The surface that this binder covers is mostly helical: a stretch of hydrophobic and aromatic side chains, bordered by charged residues and short loops. It belongs to a DUF559 domain-containing protein from Thermoplasmata, and the binder is a 71-residue miniprotein with three helices.

Target sequence: MIKMEDFYLILFRNREKKEFKKRTEVEKFLREYLNLGFKEDVDFIVQYPIKGKKGSKYILDFAFPKEKLNIECDGEYWHEKCKNPEEDKERDEFLKSKGWYVLRFRSKEIKENLPEILETIRLKIKELRLI

Starting binder: QKLSALSFLLSDEGEIFFKRLIKLQKFIIRKRRKRRRRGDDDDDDDDDEIKRYFESLMREYEREVRERRRR

Predicted complex (target, then binder):
């Protein structure tokens, strides 16, 4: 059973946290919340590999394979790949051509608006399951 | 029958649940902003207020879920 207390404890613990310094901190933070409501390696997989065009390979930060939903954590402290919008556009267009939906959240949104992000994810999963 | 975690998240009860979490997050953020303006002296009082607000949201959540079950 999902308990609101578990969400409260995470929100309370992180109430004074400054900005994330590393991408792995953002991913760990979101991963902790996803595990409160979803089951890792059943509902979603972290660092999910997908083969792209021309032998390229993409690693999805978070993947819901049954729904074909990709969640990406973007931030200022990530290096060139996260800051190259043309590569991101090509990646997302490829994933869309394979039926994936891509949600991108900035680290500030994940820190400050996490319950709203989780609601966005919940609604998208609900929508994707109807198709 | 028992709802799975995923089924709960997709239900009307899940919607109510996340609305309350959004309220809680906004409250915590307001307290953090006020505390930064005041300094550090009132950390324990703010934490107590956050806890009381959470407990209030839990009561509202449980009441609303009961009301939906009766309809």

Every structure and outcome here is computed, inferred from modelling the complex rather than measured. Each change is made in the binder, on the best design so far.

## Mutant 1: Positions 6 and 20

What happens when L6M in the first helix is paired with R20E in the second?

Prediction: The modelled interaction gets stronger. Like leucine, M6 rests on target F38 and R129, but its longer, flexible chain also reaches D43. Binder position 20 touches target M4 with either charge. The extra reach may help, though neither change is tested alone. Both are carried forward.

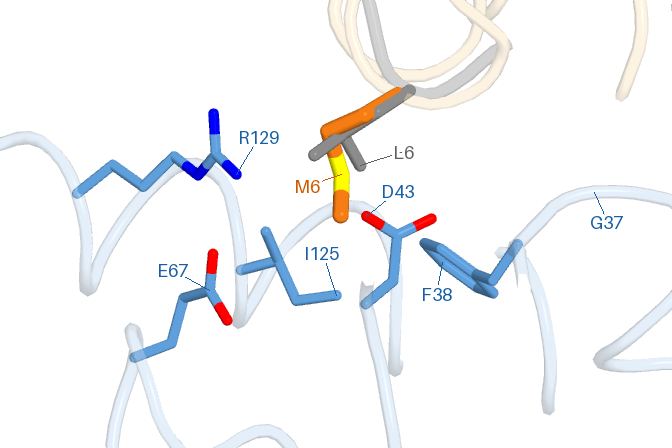
L6M near target F38, D43 and R129, with the old side chain gray, the new one orange and target residues blue. Dashes in these pictures mark polar contacts in a single prediction; a bond that most other predictions lack is treated as absent in the text.

## Mutant 2: Position 15

How does E15I, in the second helix, fare?

Prediction: The predicted effect is negative. Glutamate only grazes target R122, whereas isoleucine packs against it, and binder Q25 gains a hydrogen bond to the backbone of target K111. These added contacts do not explain the decline. E15 stays.

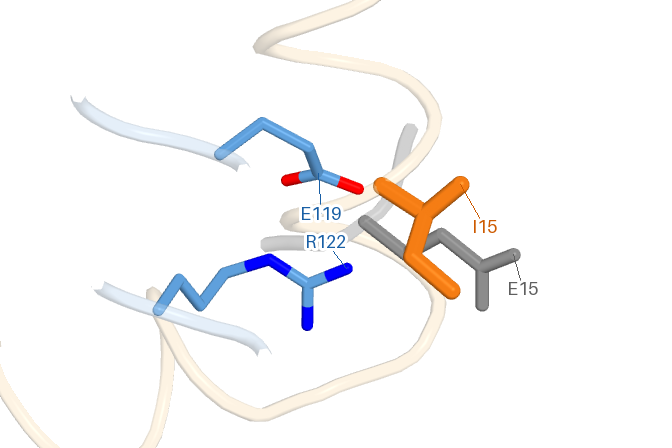
E15I beside target E119 and R122.

## Mutant 3: Positions 5 and 32

What do two new acids, A5D and R32E, bring?

Prediction: The pair is predicted to be neutral. D5 touches target I2, as alanine does. R32 sits near the like-charged target K111, while E32 brushes the oppositely charged target R15 and like-charged E16, perhaps an even trade. Neither is kept.

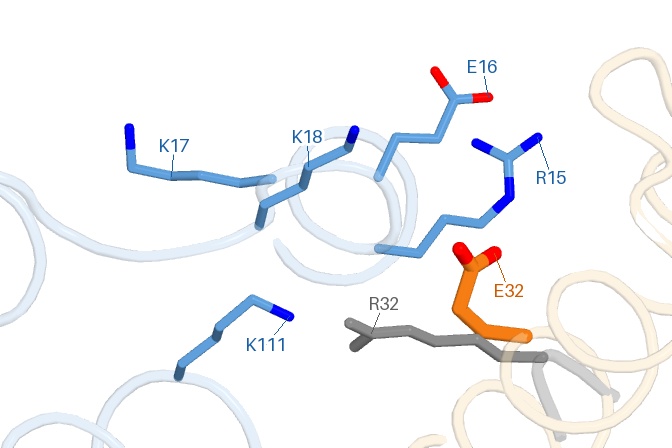
R32E among target R15, E16 and K111.

## Mutant 4: Position 26

Does K26R, in the second helix, matter?

Prediction: The modelled interaction holds steady. Lysine and arginine both form a salt bridge with target E116, so either positive group seems to serve. K26 remains.

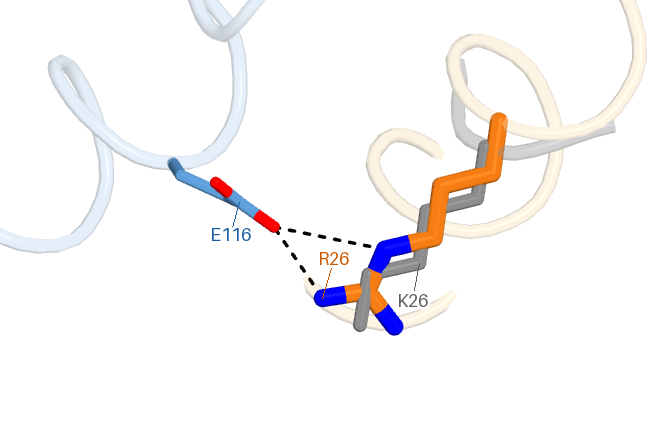
K26R beside target E116.

## Mutant 5: Positions 5, 15 and 29

What follows from combining A5L, E15D and I29A?

Prediction: The mutant scores far below the best design so far, and the model cannot place it reliably. Beforehand, binder A5 touches target I2, E15 skims target R122, and I29 leans on target E112. Leucine might crowd its site, or alanine leave a gap, but the causes cannot be separated. All are dropped.

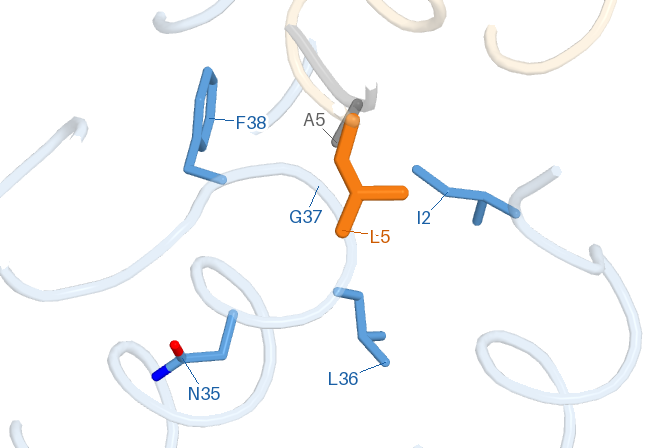
A5L near target I2, G37 and F38.

## Mutant 6: Positions 15 and 18

What about E15Q together with F18E?

Prediction: The predicted effect is strongly negative, with no dependable binding arrangement. Binder E15 has only a glancing contact with target R122, but F18 lies against target F7, L118, E119 and R122. Putting a charge into that partly hydrophobic site is a plausible cost, although E15Q may contribute. Both are discarded.

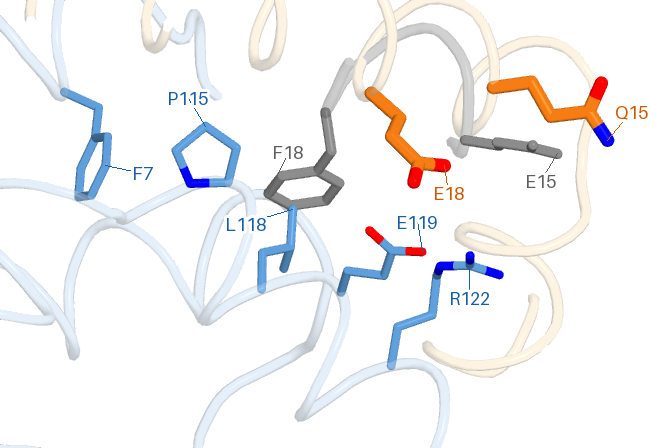
F18E and E15Q with target F7, L118, E119 and R122.

## Mutant 7: Position 18

What does F18V do on its own?

Prediction: The modelled interaction gets much stronger. Valine keeps target L118 and E119 while giving up F7 and R122. In the first helix, binder M6 trades target R129 for F64, L9 reaches target L118 but loses a backbone hydrogen bond to R122, and L10 gains target R122. A smaller, still hydrophobic side chain may let that helix settle better. V18 is carried forward.

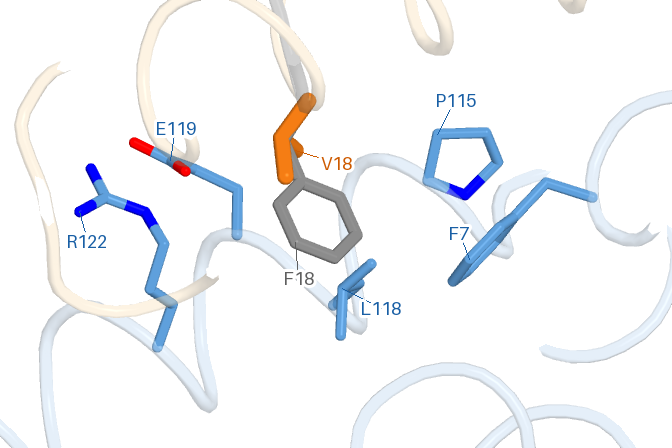
F18V with target F7, L118, E119 and R122.

## Mutant 8: Positions 2, 5 and 58

How do K2N, A5P and M58Q fare together?

Prediction: This mutant scores above the best design so far. Alanine barely reaches target I2 and G37, whereas P5 packs against both, and binder F17 gains target I2 and K3. Binder position 2 has no lasting contact either way, and position 58 keeps target M4. Proline's compact ring may suit this spot early in the helix, but its share is not isolated. All three are kept.

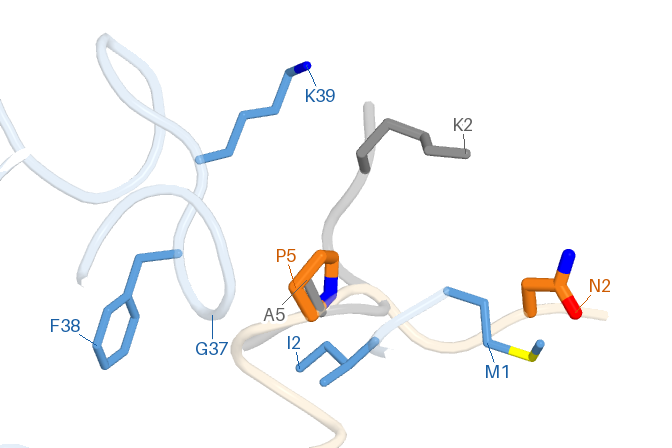
A5P and K2N near target I2, G37 and F38.

## Mutant 9: Position 26

What does K26R do in this new background?

Prediction: It is predicted to be neutral. Lysine now scarcely touches target E116, and arginine restores the salt bridge, yet this charge pair apparently adds little. K26 stays.

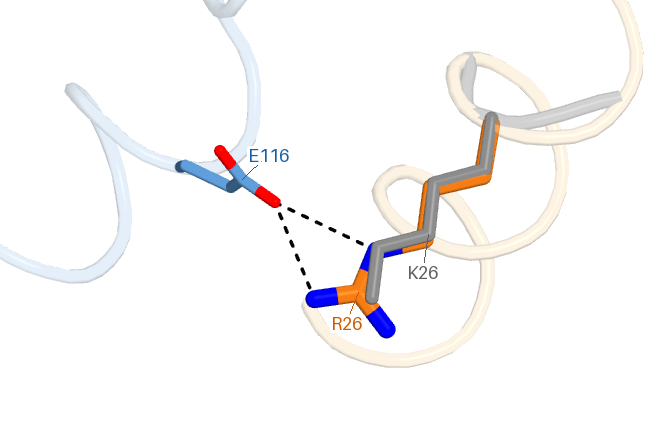
K26R next to target E116.

## Mutant 10: Positions 32, 41 and 70

What comes of R32D, D41E and R70A?

Prediction: The mutant scores level with the best design so far. R32 pairs with target E112 but lies near K111, whereas D32 pairs with target R15. Meanwhile binder R35 loses its bridge to target E16 and approaches the like-charged R15, so gains and losses may cancel. Binder positions 41 and 70 make no persistent contact. Nothing is adopted.

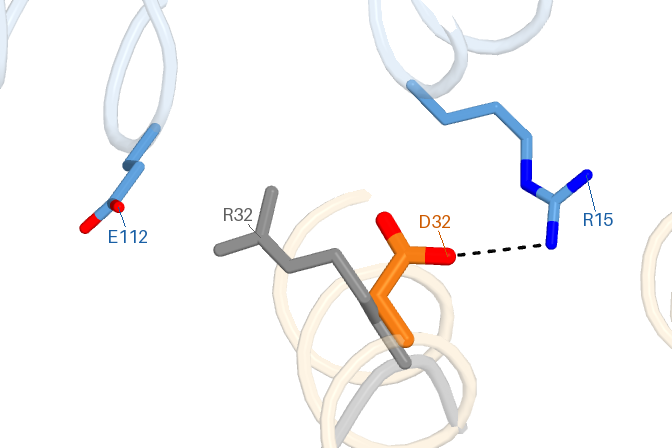
R32D with target R15 and E112.

## Mutant 11: Positions 32 and 46

And if R32D is accompanied by D46V in the third helix?

Prediction: The predicted effect is negligible. Binder position 32 again switches from target E112 to R15, and binder R35 loses target E16. D46 has no steady partner, and valine only brushes target R15, probably too lightly to matter. Neither change is retained.

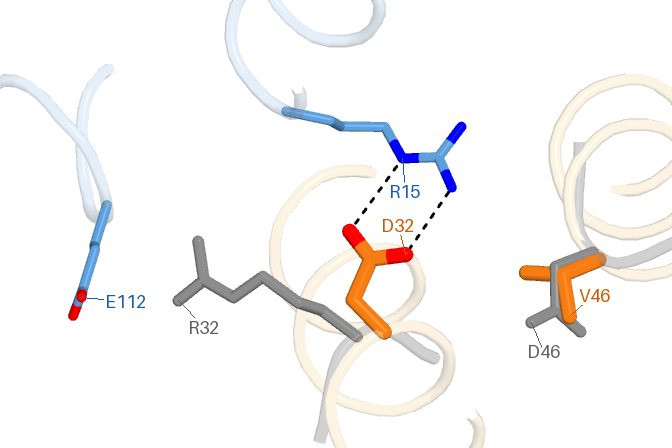
R32D and D46V with target R15 and E112.

## Mutant 12: Positions 28 and 61

What is the effect of I28V with Y61L?

Prediction: The modelled interaction gets much weaker. I28 packs against target L11 and R15, while valine, one carbon smaller, holds neither. Y61 rests on target M4, which leucine hardly reaches. Binder L21 and L57 gain target M4, but Q58 loses it. Lost packing is a likely cause, at either position or both. I28 and Y61 stay.

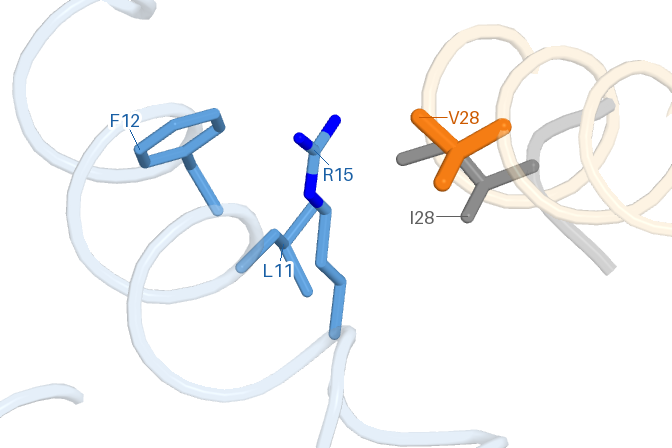
I28V beside target L11, F12 and R15.

## Mutant 13: Position 48

Does D48A, in the third helix, make a difference?

Prediction: The modelled interaction is essentially unchanged. Neither side chain keeps contact with the target, which probably explains the indifference. D48 remains.

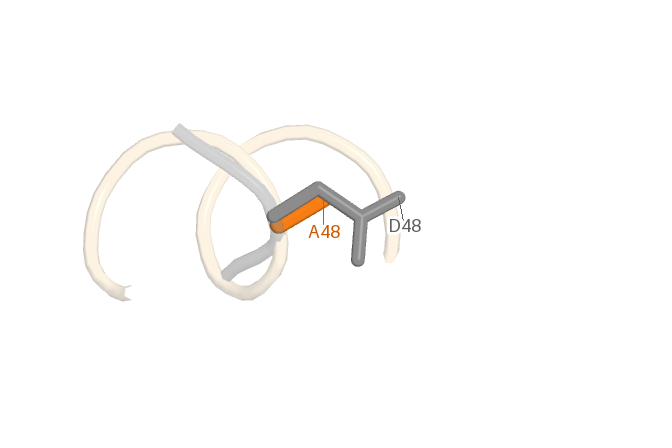
D48A, with no target residue close enough to be drawn.

## Mutant 14: Positions 17, 18 and 54

How does the interface respond to F17Y, V18L and F54A?

Prediction: The combination is predicted to be strongly deleterious, and the binder shifts. Y17 keeps target I2 and M4, adding M1 and a hydrogen bond to the I2 backbone, but loses K3 and F7. L18 adds target R122, A54 loses target Y8, and binder M6 leaves target F38, D43 and I125. Renewed bulk at 18 or the missing ring at 54 could each disturb the fit. None is kept.

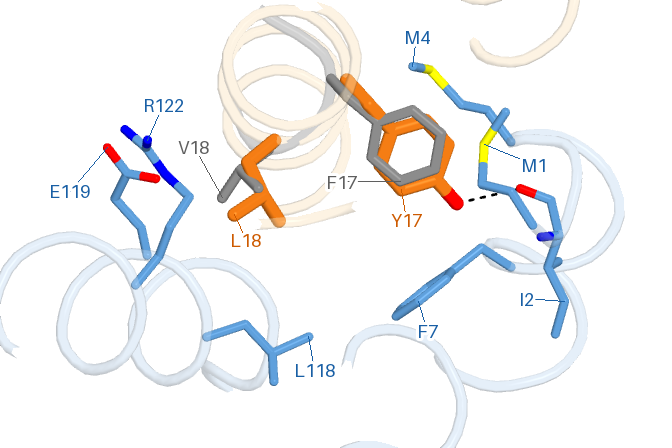
F17Y and V18L with target I2, M4, F7, L118 and R122.

## Mutant 15: Positions 32, 34 and 46

What if K34E joins R32D and D46V?

Prediction: The predicted effect is neutral. D32 bridges to target R15 in place of E112, V46 grazes that same arginine, and binder R35 loses target E16. Binder position 34 has no stable contact with either charge, so this looks like another even exchange. The changes are set aside.

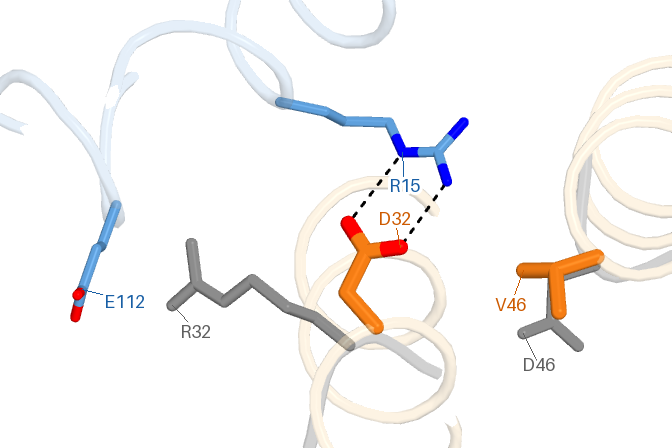
R32D and D46V near target R15 and E112.

## Mutant 16: Positions 21 and 58

What do L21A and Q58V produce?

Prediction: The mutant scores far below the best design so far, with no trustworthy placement on the target. Beforehand, binder L21 packs against target F7 and P115, and Q58 against target M4. Alanine probably leaves a hydrophobic gap, though valine, a poor helix former, may share the blame. Both are dropped.

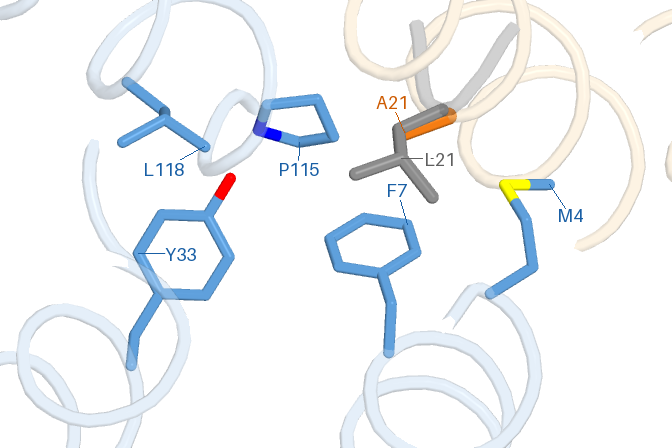
L21A among target M4, F7, P115 and L118.

## What this target wants

The best design overall is mutant 8, carrying K2N, A5P, L6M, F18V, R20E and M58Q. It scores far above the start, and its interface is predicted with confidence.

Final binder: QNLSPMSFLLSDEGEIFVKELIKLQKFIIRKRRKRRRRGDDDDDDDDDEIKRYFESLQREYEREVRERRRR

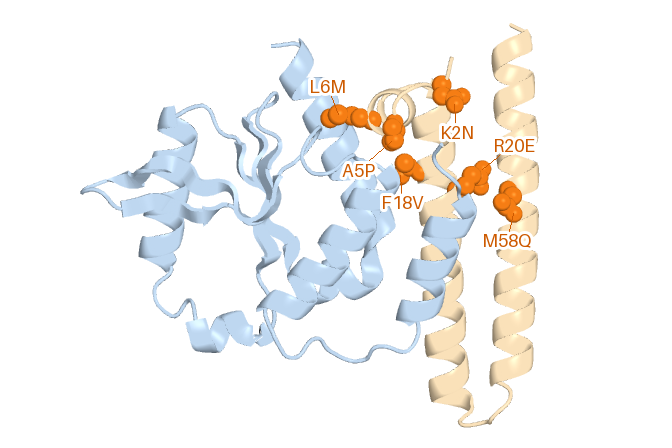
The final complex, with the target pale blue, the binder pale orange and side chains that differ from the start as orange spheres.

The predictions favor hydrophobic packing from all three binder helices. In the first, P5 meets target I2 and G37, while M6, L9 and L10 cover the patch around target F38, L118 and I125. In the second, compact V18 against target L118 and E119 is the clearest gain from a single change. Binder F17 and L21 cover target F7, I28 meets target L11, and Q25 hydrogen-bonds to the backbone of target E112. In the third, aromatic F54 and Y61 rest on target M4, with F54 also on Y8.

The predictions argue against phenylalanine at binder position 18 and isoleucine at 15. They also caution against charging position 18 or shrinking 21, 28, 54 and 61, although those changes appear only in combinations. Rearranging salt bridges at binder positions 26 and 32 brings no predicted gain.